Engineer: The target is the FZ domain of Frizzled and smoothened-like protein Q from Dictyostelium discoideum: KLGGSCELIDSNSPCFSKLNYTNFYLQPGDSITQLNKNVSDIIRMLEFTTPECKPNAINIMCLKSYPKCETYNETLSNNTNIIFNLPSLPCNSICLKAETPCKIFIDNFIKDLSCNSNFSNGAPMFPINST

The starting design is a 65-residue minibinder: MNAETKYVIKLISGLGSKKEFEDVIKEIKSLIAEADANGDMKEYNELKRALAIGLRIYNRMFLRH

Structure prediction before any mutation:
């Protein structure tokens, strides 16, 4: 299988039913079990943030960790079809709305919520023009 | 397998790393120059199509807009 996979956001995910889509893009080599655990640990830490920060931080954490999966079909000049997946990422403005009320918490506890974060493959998590 | 197919597969296999993807782009550009110098228009056109696809994917995947 080429590239990343489209995986189901199931009840083992702390973001289950919190997103308006059900399938997320998983980088090649990443573990769903480890992802679910890491996100659960961070969301538990968010219980100690302010009421203004908490819902925004949870939303961004879920969108960042379980980006919507989009499947592409590239038809080549010899009529070969190459099928692969890419993430569809939230726009940077959504991230910035969460970052402002959570800035002290992010700076001291969860630097991975920064709007300038990249995935392990180097792709930006919150591109400016994503929709 | 023609060059277009070979290099599109190679590009997509490199989606796990921006550096790996960029290295494949550089390889394609080098091979285009070689095909041009040799007058191999079939290879040239196949590689140019692969490059166009690769740059489109690169811009969508790895660049901030």
């Amino acid at each position: 299988k080429l590239g990343g996979s489209c995986e189901l956001i199931d009840s083992n995910s702390p973001c289950f039913s919190k997103l308006n889509y059900t399938n997320f893009y998983l980088q090649p080599g990443d573990s769903i079990t480890q992802l679910n655990k890491n996100v659960s640990d961070i969301i538990r830490m968010l219980e100690f943030t302010t009421p203004e920060c908490k819902p925004n931080a949870i939303n961004i954490m879920c969108l960042k960790s379980y980006p919507k999966c989009e499947t592409y079909n590239e038809t080549l000049s010899n009529n070969t079809n190459i099928i692969f997946n890419l993430p569809s990422l939230p726009c940077n403005s959504i991230c910035l709305k969460a970052e402002t009320p959570c800035k002290i918490f992010i700076d001291n506890f969860i630097k991975d919520l920064s709007c300038n974060s990249n995935f392990s493959n180097g792709a930006p998590m919150f591109p400016i023009n994503s929709t | 397998m023609n060059a277009e197919t070979k290099y599109v597969i190679k590009l997509i296999s490199g989606l796990g790393s921006k550096k790996e993807f960029e290295d494949v782009i550089k390889e394609i550009k080098s091979l285009i120059a070689e095909a041009d110098a040799n007058g191999d228009m079939k290879e040239y056109n196949e590689l140019k199509r692969a490059l166009a696809i690769g740059l489109r994917i690169y811009n969508r995947m790895f660049l901030r807009h």

How does it sit?

Analyst: All structures and outcomes here come from computed predictions, not measurements. The binder's first helix lies against target L76, I82, F84 and L86. Its third helix pairs R56 with target E74, while R60, M61 and F62 cover target Y72, L86, P87, N121 and A123.

Engineer: The first mutant has T to E at position 5, G to A at position 14 and L to R at position 63. What happens?

Analyst: T5 rests on target L76 and hydrogen-bonds to N78, G14 has no stable contact, and L63 grazes target P124. The mutant ranks higher and becomes the incumbent. E5 keeps both contacts and adds target T80, while A14 and R63 stay peripheral. Glutamate's longer reach may help, but no replacement is isolated.

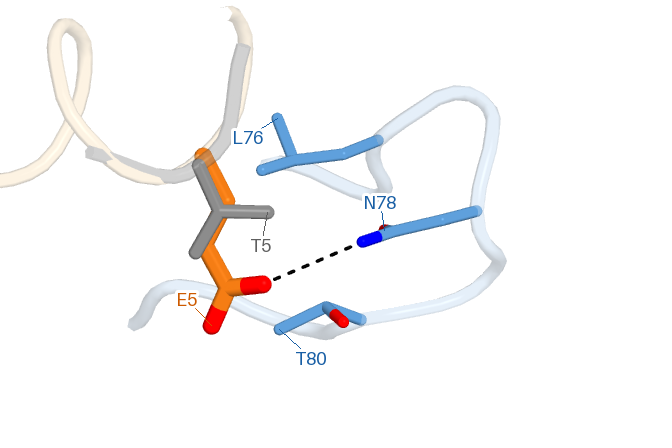
T to E at position 5 is shown near target L76, N78 and T80, with the old side chain gray, the new orange and the target blue. Throughout, dashed lines are the polar contacts of just the one model drawn; the text goes by what most predictions agree on, which may be fewer bonds.

Engineer: What about I to L at position 9, which contacts target I82?

Analyst: The ranking is essentially unchanged, so the incumbent stays. Leucine also meets I82, suggesting that either hydrophobic shape serves.

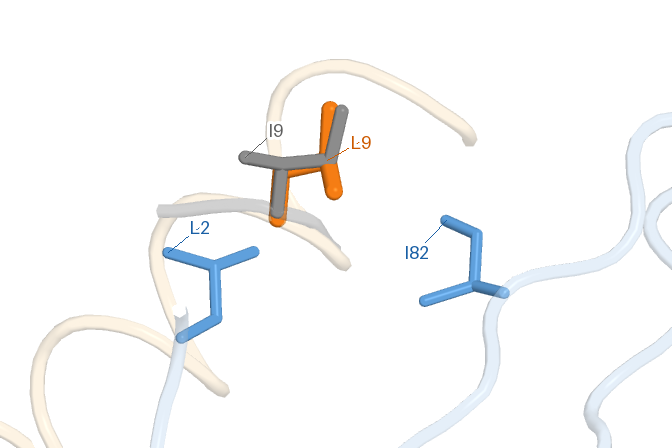
I to L at position 9 is shown with target L2 and I82.

Engineer: And N to D at position 2, V to A at position 8 and S to E at position 13?

Analyst: V8 sits against target L76 and I82, N2 skims target S77 and N78, and S13 brushes target L2. The result is about level, and nothing carries forward. The smaller A8 keeps only L76, while D2 and E13 remain marginal contacts.

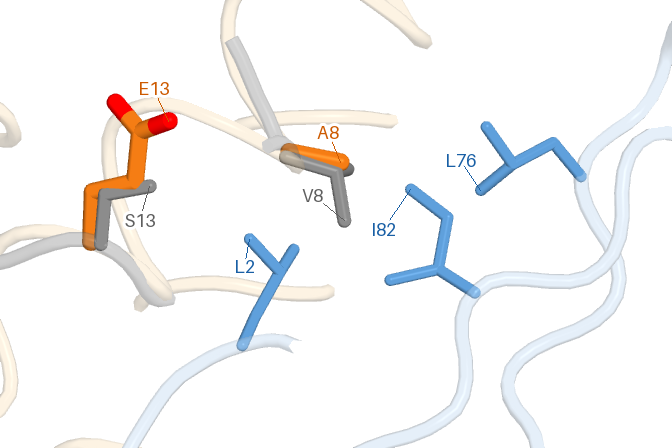
V to A at position 8 and S to E at position 13 appear with target L2, L76 and I82.

Engineer: What does V to A at position 8 do alone, beside target L76 and I82?

Analyst: It roughly ties the incumbent, which stays. Alanine hardly reaches either residue, so valine's packing appears dispensable in this background.

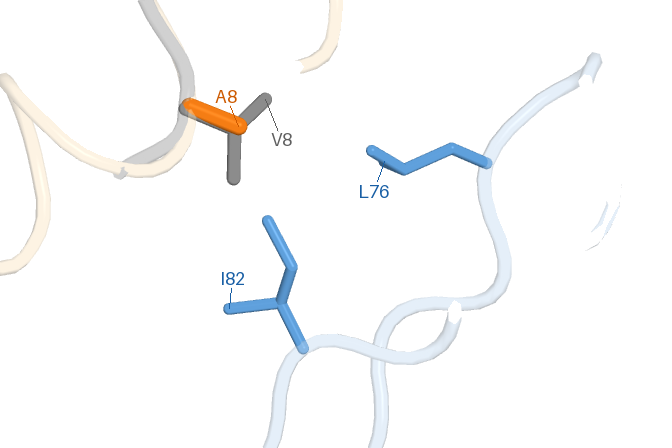
V to A at position 8 appears with target L76 and I82.

Engineer: How about I to K at position 12, S to E at position 13 and S to N at position 17?

Analyst: I12 nestles among target L2, I82 and F84, while S13 and S17 graze target L2 and N121, respectively. This is a predicted gain, and all three enter the incumbent. K12 retains F84 and hydrogen-bonds to the backbone of target I83. E13 leans on L2, the backbones of binder E13 and L15 bond to that of target K1, and N17 stays peripheral. Lysine plausibly suits this strand because its hydrocarbon stem can cover a ring while its amine reaches a carbonyl, though the gain belongs to the set.

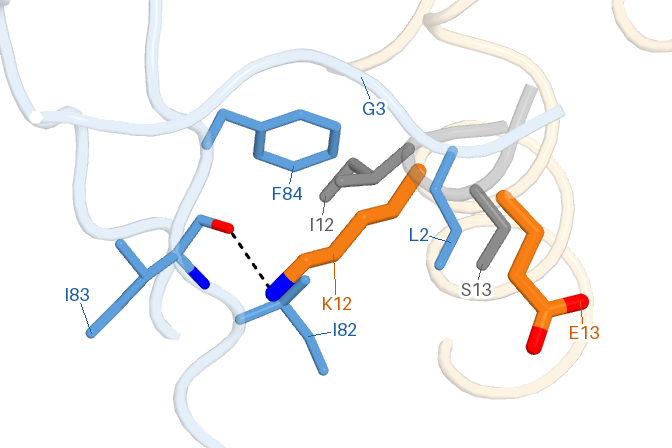
I to K at position 12 and S to E at position 13 appear with target L2, I82, I83 and F84.

Engineer: What about N to D at position 2, G to A at position 54 and M to L at position 61?

Analyst: N2 skims target S77 and N78, G54 has no lasting contact, and M61 fits against target Y25, L86 and P87. The mutant ranks far lower. L61 keeps P87 and reaches target A123 but loses Y25 and L86, while D2 and A54 make little or no contact. Branched leucine may fit less well than flexible methionine, although A54 could also disturb the binder's own packing.

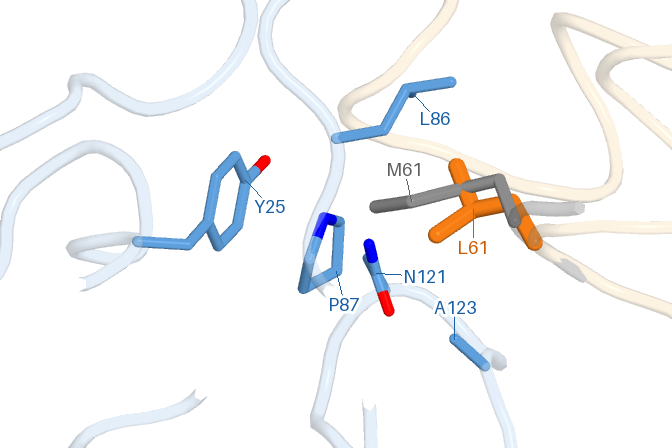
M to L at position 61 is shown with target Y25, L86, P87 and A123.

Engineer: And G to Y at position 16, N to Y at position 17 and K to G at position 18?

Analyst: G16 and K18 form backbone hydrogen bonds with target K1 and N121, respectively, and N17 grazes both. K18 also touches target G122. The modelled interaction gets much weaker. Y16 spreads over target L2, Y25 and P28, among others, and Y17 bonds to K1, but G18 disengages and binder E13 and L15 lose their K1 bonds. The added bulk may distort a loop that relies on glycine's flexibility.

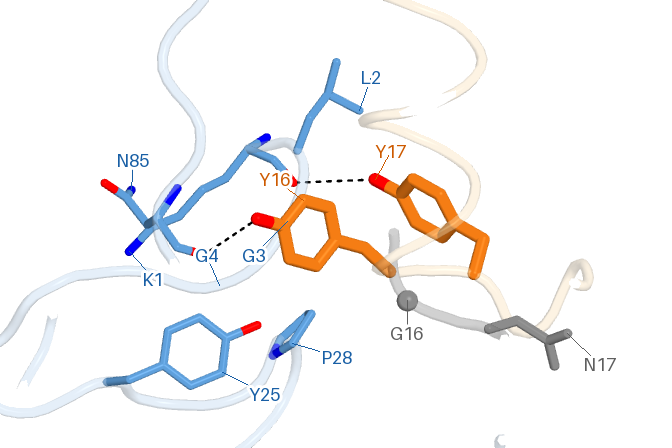
G to Y at position 16 and N to Y at position 17 appear with target K1, L2, Y25, P28 and N85.

Engineer: What follows from L to E at position 11, N to H at position 17 and R to Y at position 60?

Analyst: L11 brushes target F84, and N17 grazes target K1 and N121. R60 lies on target Y72 and L86, hydrogen-bonding to Y72. The predicted loss is large. No reliable placement emerges, so contacts cannot explain it. Losing arginine's reach or putting a charge near hydrophobic surface might contribute.

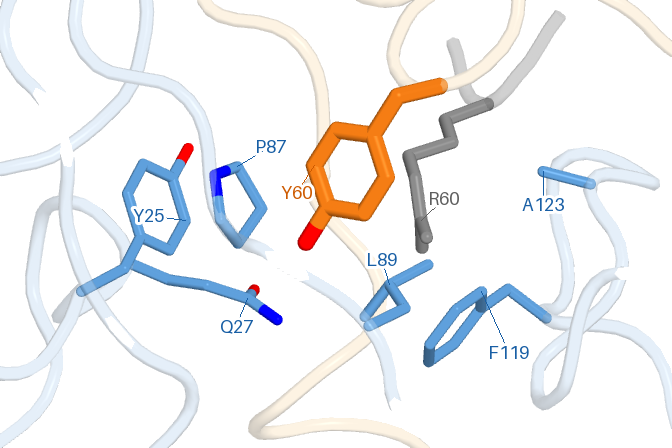
R to Y at position 60 is shown with target Y25, P87 and F119, the old binder overlaid on the new pose.

Engineer: How about N to D at position 2, K to I at position 12 and N to S at position 17?

Analyst: Both asparagines touch the target lightly, while K12 engages target I83 and F84. The combination is computed to be unfavorable. I12 regains its original packing but cannot make the I83 bond, and binder E13 and L15 lose their bonds to target K1. This suggests E13 alone does not account for the earlier gain.

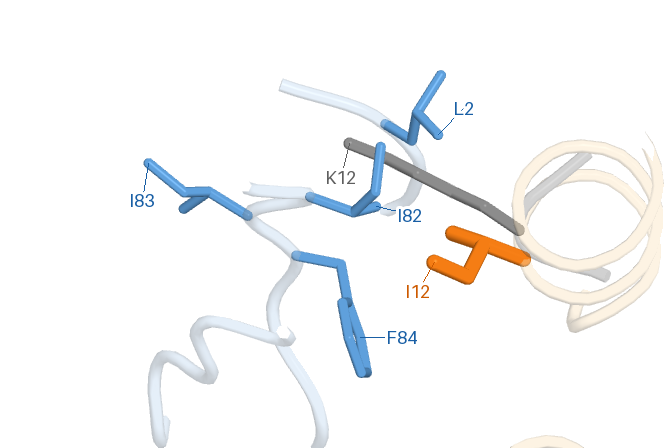
K to I at position 12 appears with target L2, I82, I83 and F84.

Engineer: And E to D at position 4, R to M at position 63 and R to Q at position 64?

Analyst: E4 contacts target L76 and bonds to S77, and R63 skims target P124 and P127. R64 hydrogen-bonds to target N116, S117, N118 and I128. The mutant ranks lower. D4 and M63 preserve their predecessors' contacts, whereas Q64 holds P124 and I128 but loses N116 through N118. Shortening that side chain is a plausible cause, though binder E5 also loses target N78 and T80.

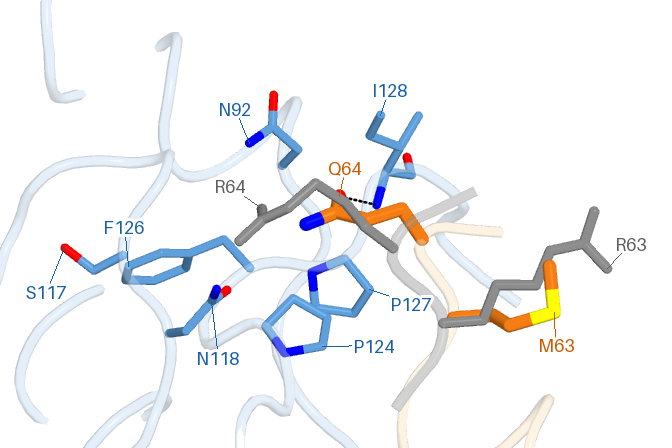
R to Q at position 64 and R to M at position 63 appear with target S117, N118, P124, P127 and I128.

Engineer: What about L to I at position 11, K to V at position 12 and I to Q at position 53?

Analyst: L11 brushes target F84, K12 engages target I83 and F84, and I53 rests on target E74. This is computed to be strongly unfavorable. I11 loses contact, Q53 only grazes target E74 and L76, and V12 meets target L2 and F84 without the I83 bond. That again points toward lysine, without isolating it.

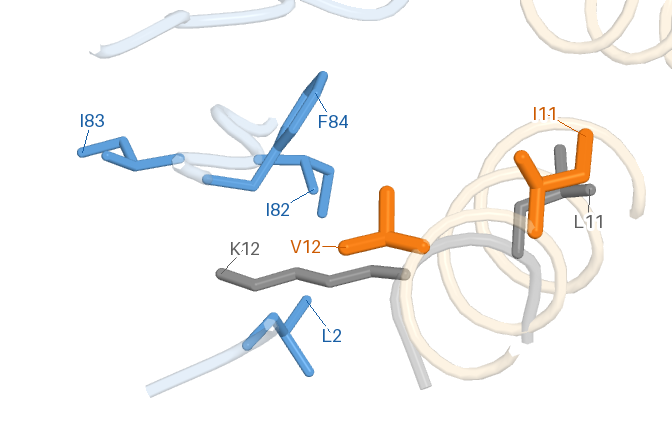
K to V at position 12 and L to I at position 11 appear with target L2, I82, I83 and F84.

Engineer: And K to Q at position 18, R to K at position 56 and M to L at position 61?

Analyst: K18 meets target N121 and G122, R56 forms a salt bridge with target E74, and M61 contacts target Y25, L86 and P87. A large predicted loss follows. Q18 and K56 keep those contacts, but L61 again trades Y25 and L86 for target A123. Leucine is the leading suspect, although it never appears alone.

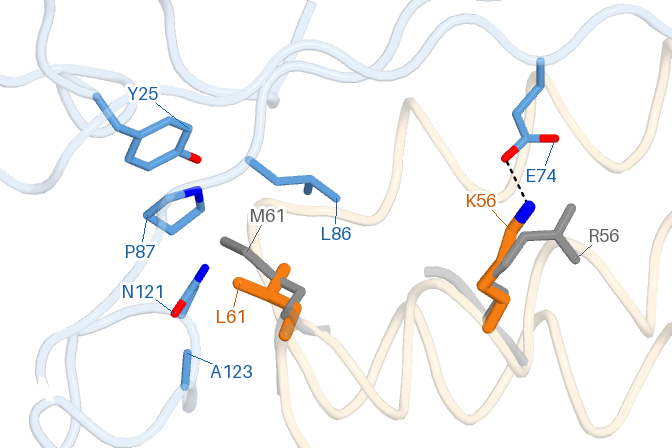
M to L at position 61 and R to K at position 56 appear with target Y25, E74, L86, P87 and A123.

Engineer: What does F to L at position 62 do, where the ring rests on target A123?

Analyst: The modelled interaction gets far weaker. L62 finds no stable partner, and the binder shifts, losing the bonds from its E13 and L15 to target K1. This single replacement suggests that the aromatic ring helps seat the whole binder.

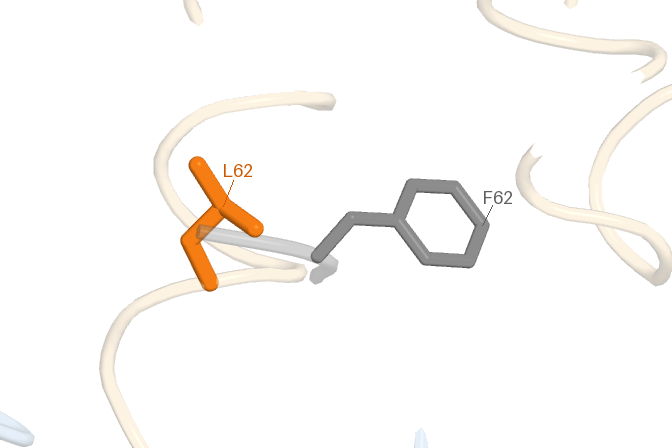
F to L at position 62 is shown with the old binder overlaid on the new pose and no target residue near enough to draw.

Engineer: And E to S at position 4, where glutamate touches target L76 and hydrogen-bonds to S77?

Analyst: It ranks slightly higher and becomes the incumbent. S4 merely grazes L76, while binder N2 and E46 now bond to S77 and binder R49 loses its bond there. The small side chain may leave room for these other partners.

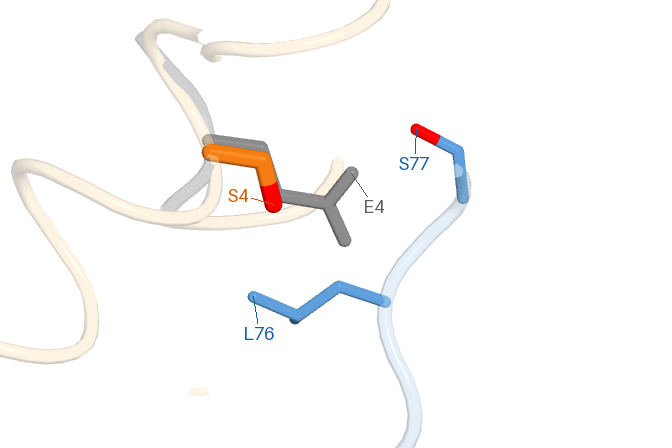
E to S at position 4 appears with target L76 and S77.

Engineer: What about E to A at position 5, K to M at position 12 and A to W at position 14?

Analyst: E5 contacts target L76, N78 and T80, K12 engages target I83 and F84, and A14 brushes target K1. The mutant ranks far lower. Its placement is too uncertain for contacts to explain why. It removes hydrogen-bonding side chains and adds bulk near K1, either of which could matter.

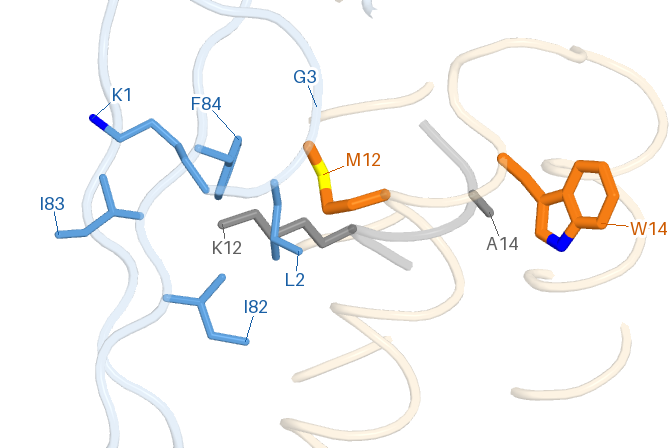
K to M at position 12 and A to W at position 14 appear with target K1, L2, I83 and F84.

Engineer: Which design is best overall?

Analyst: The incumbent carrying S4, E5, K12, E13, A14, N17 and R63 ranks far above the start, with a confidently predicted interface: MNASEKYVIKLKEALGNKKEFEDVIKEIKSLIAEADANGDMKEYNELKRALAIGLRIYNRMFRRH

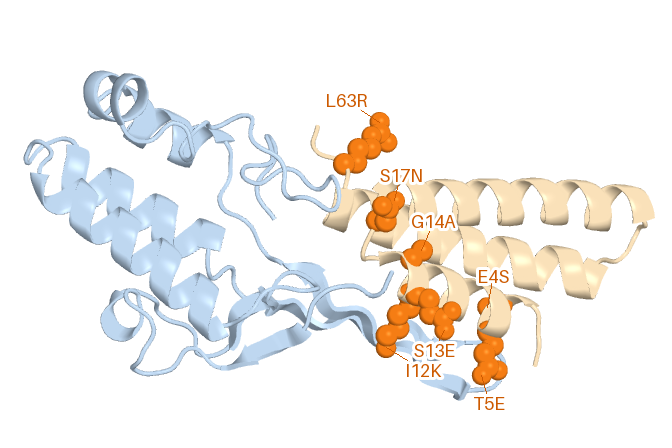
The final complex shows the target in pale blue and the binder in pale orange, with side chains that differ from the start as orange spheres.

Engineer: What does this target want from a binder?

Analyst: The predictions favor hydrophobic coverage of target F84, L86 and P87, bordered by hydrogen bonds. The clearest case is the binder's aromatic F62, against target N121 and A123. Combined replacements also suggest flexible M61 by target Y25, K12 reaching the backbone of target I83, and long polar side chains at binder positions 5, 60 and 64. Binder L15 and I57 supply packing and R56 a salt bridge, though their individual importance is untested. A small serine is slightly favored at position 4, and positions 8 and 9 tolerate alanine and leucine, respectively, in an earlier background.

The predictions disfavor leucine at position 62 and probably at 61, along with combinations that make position 12 hydrophobic or put bulky rings at 16 and 17. Many lower-ranked mutants lose backbone bonds to target K1, so preserving that arrangement appears more useful than simply adding contacts.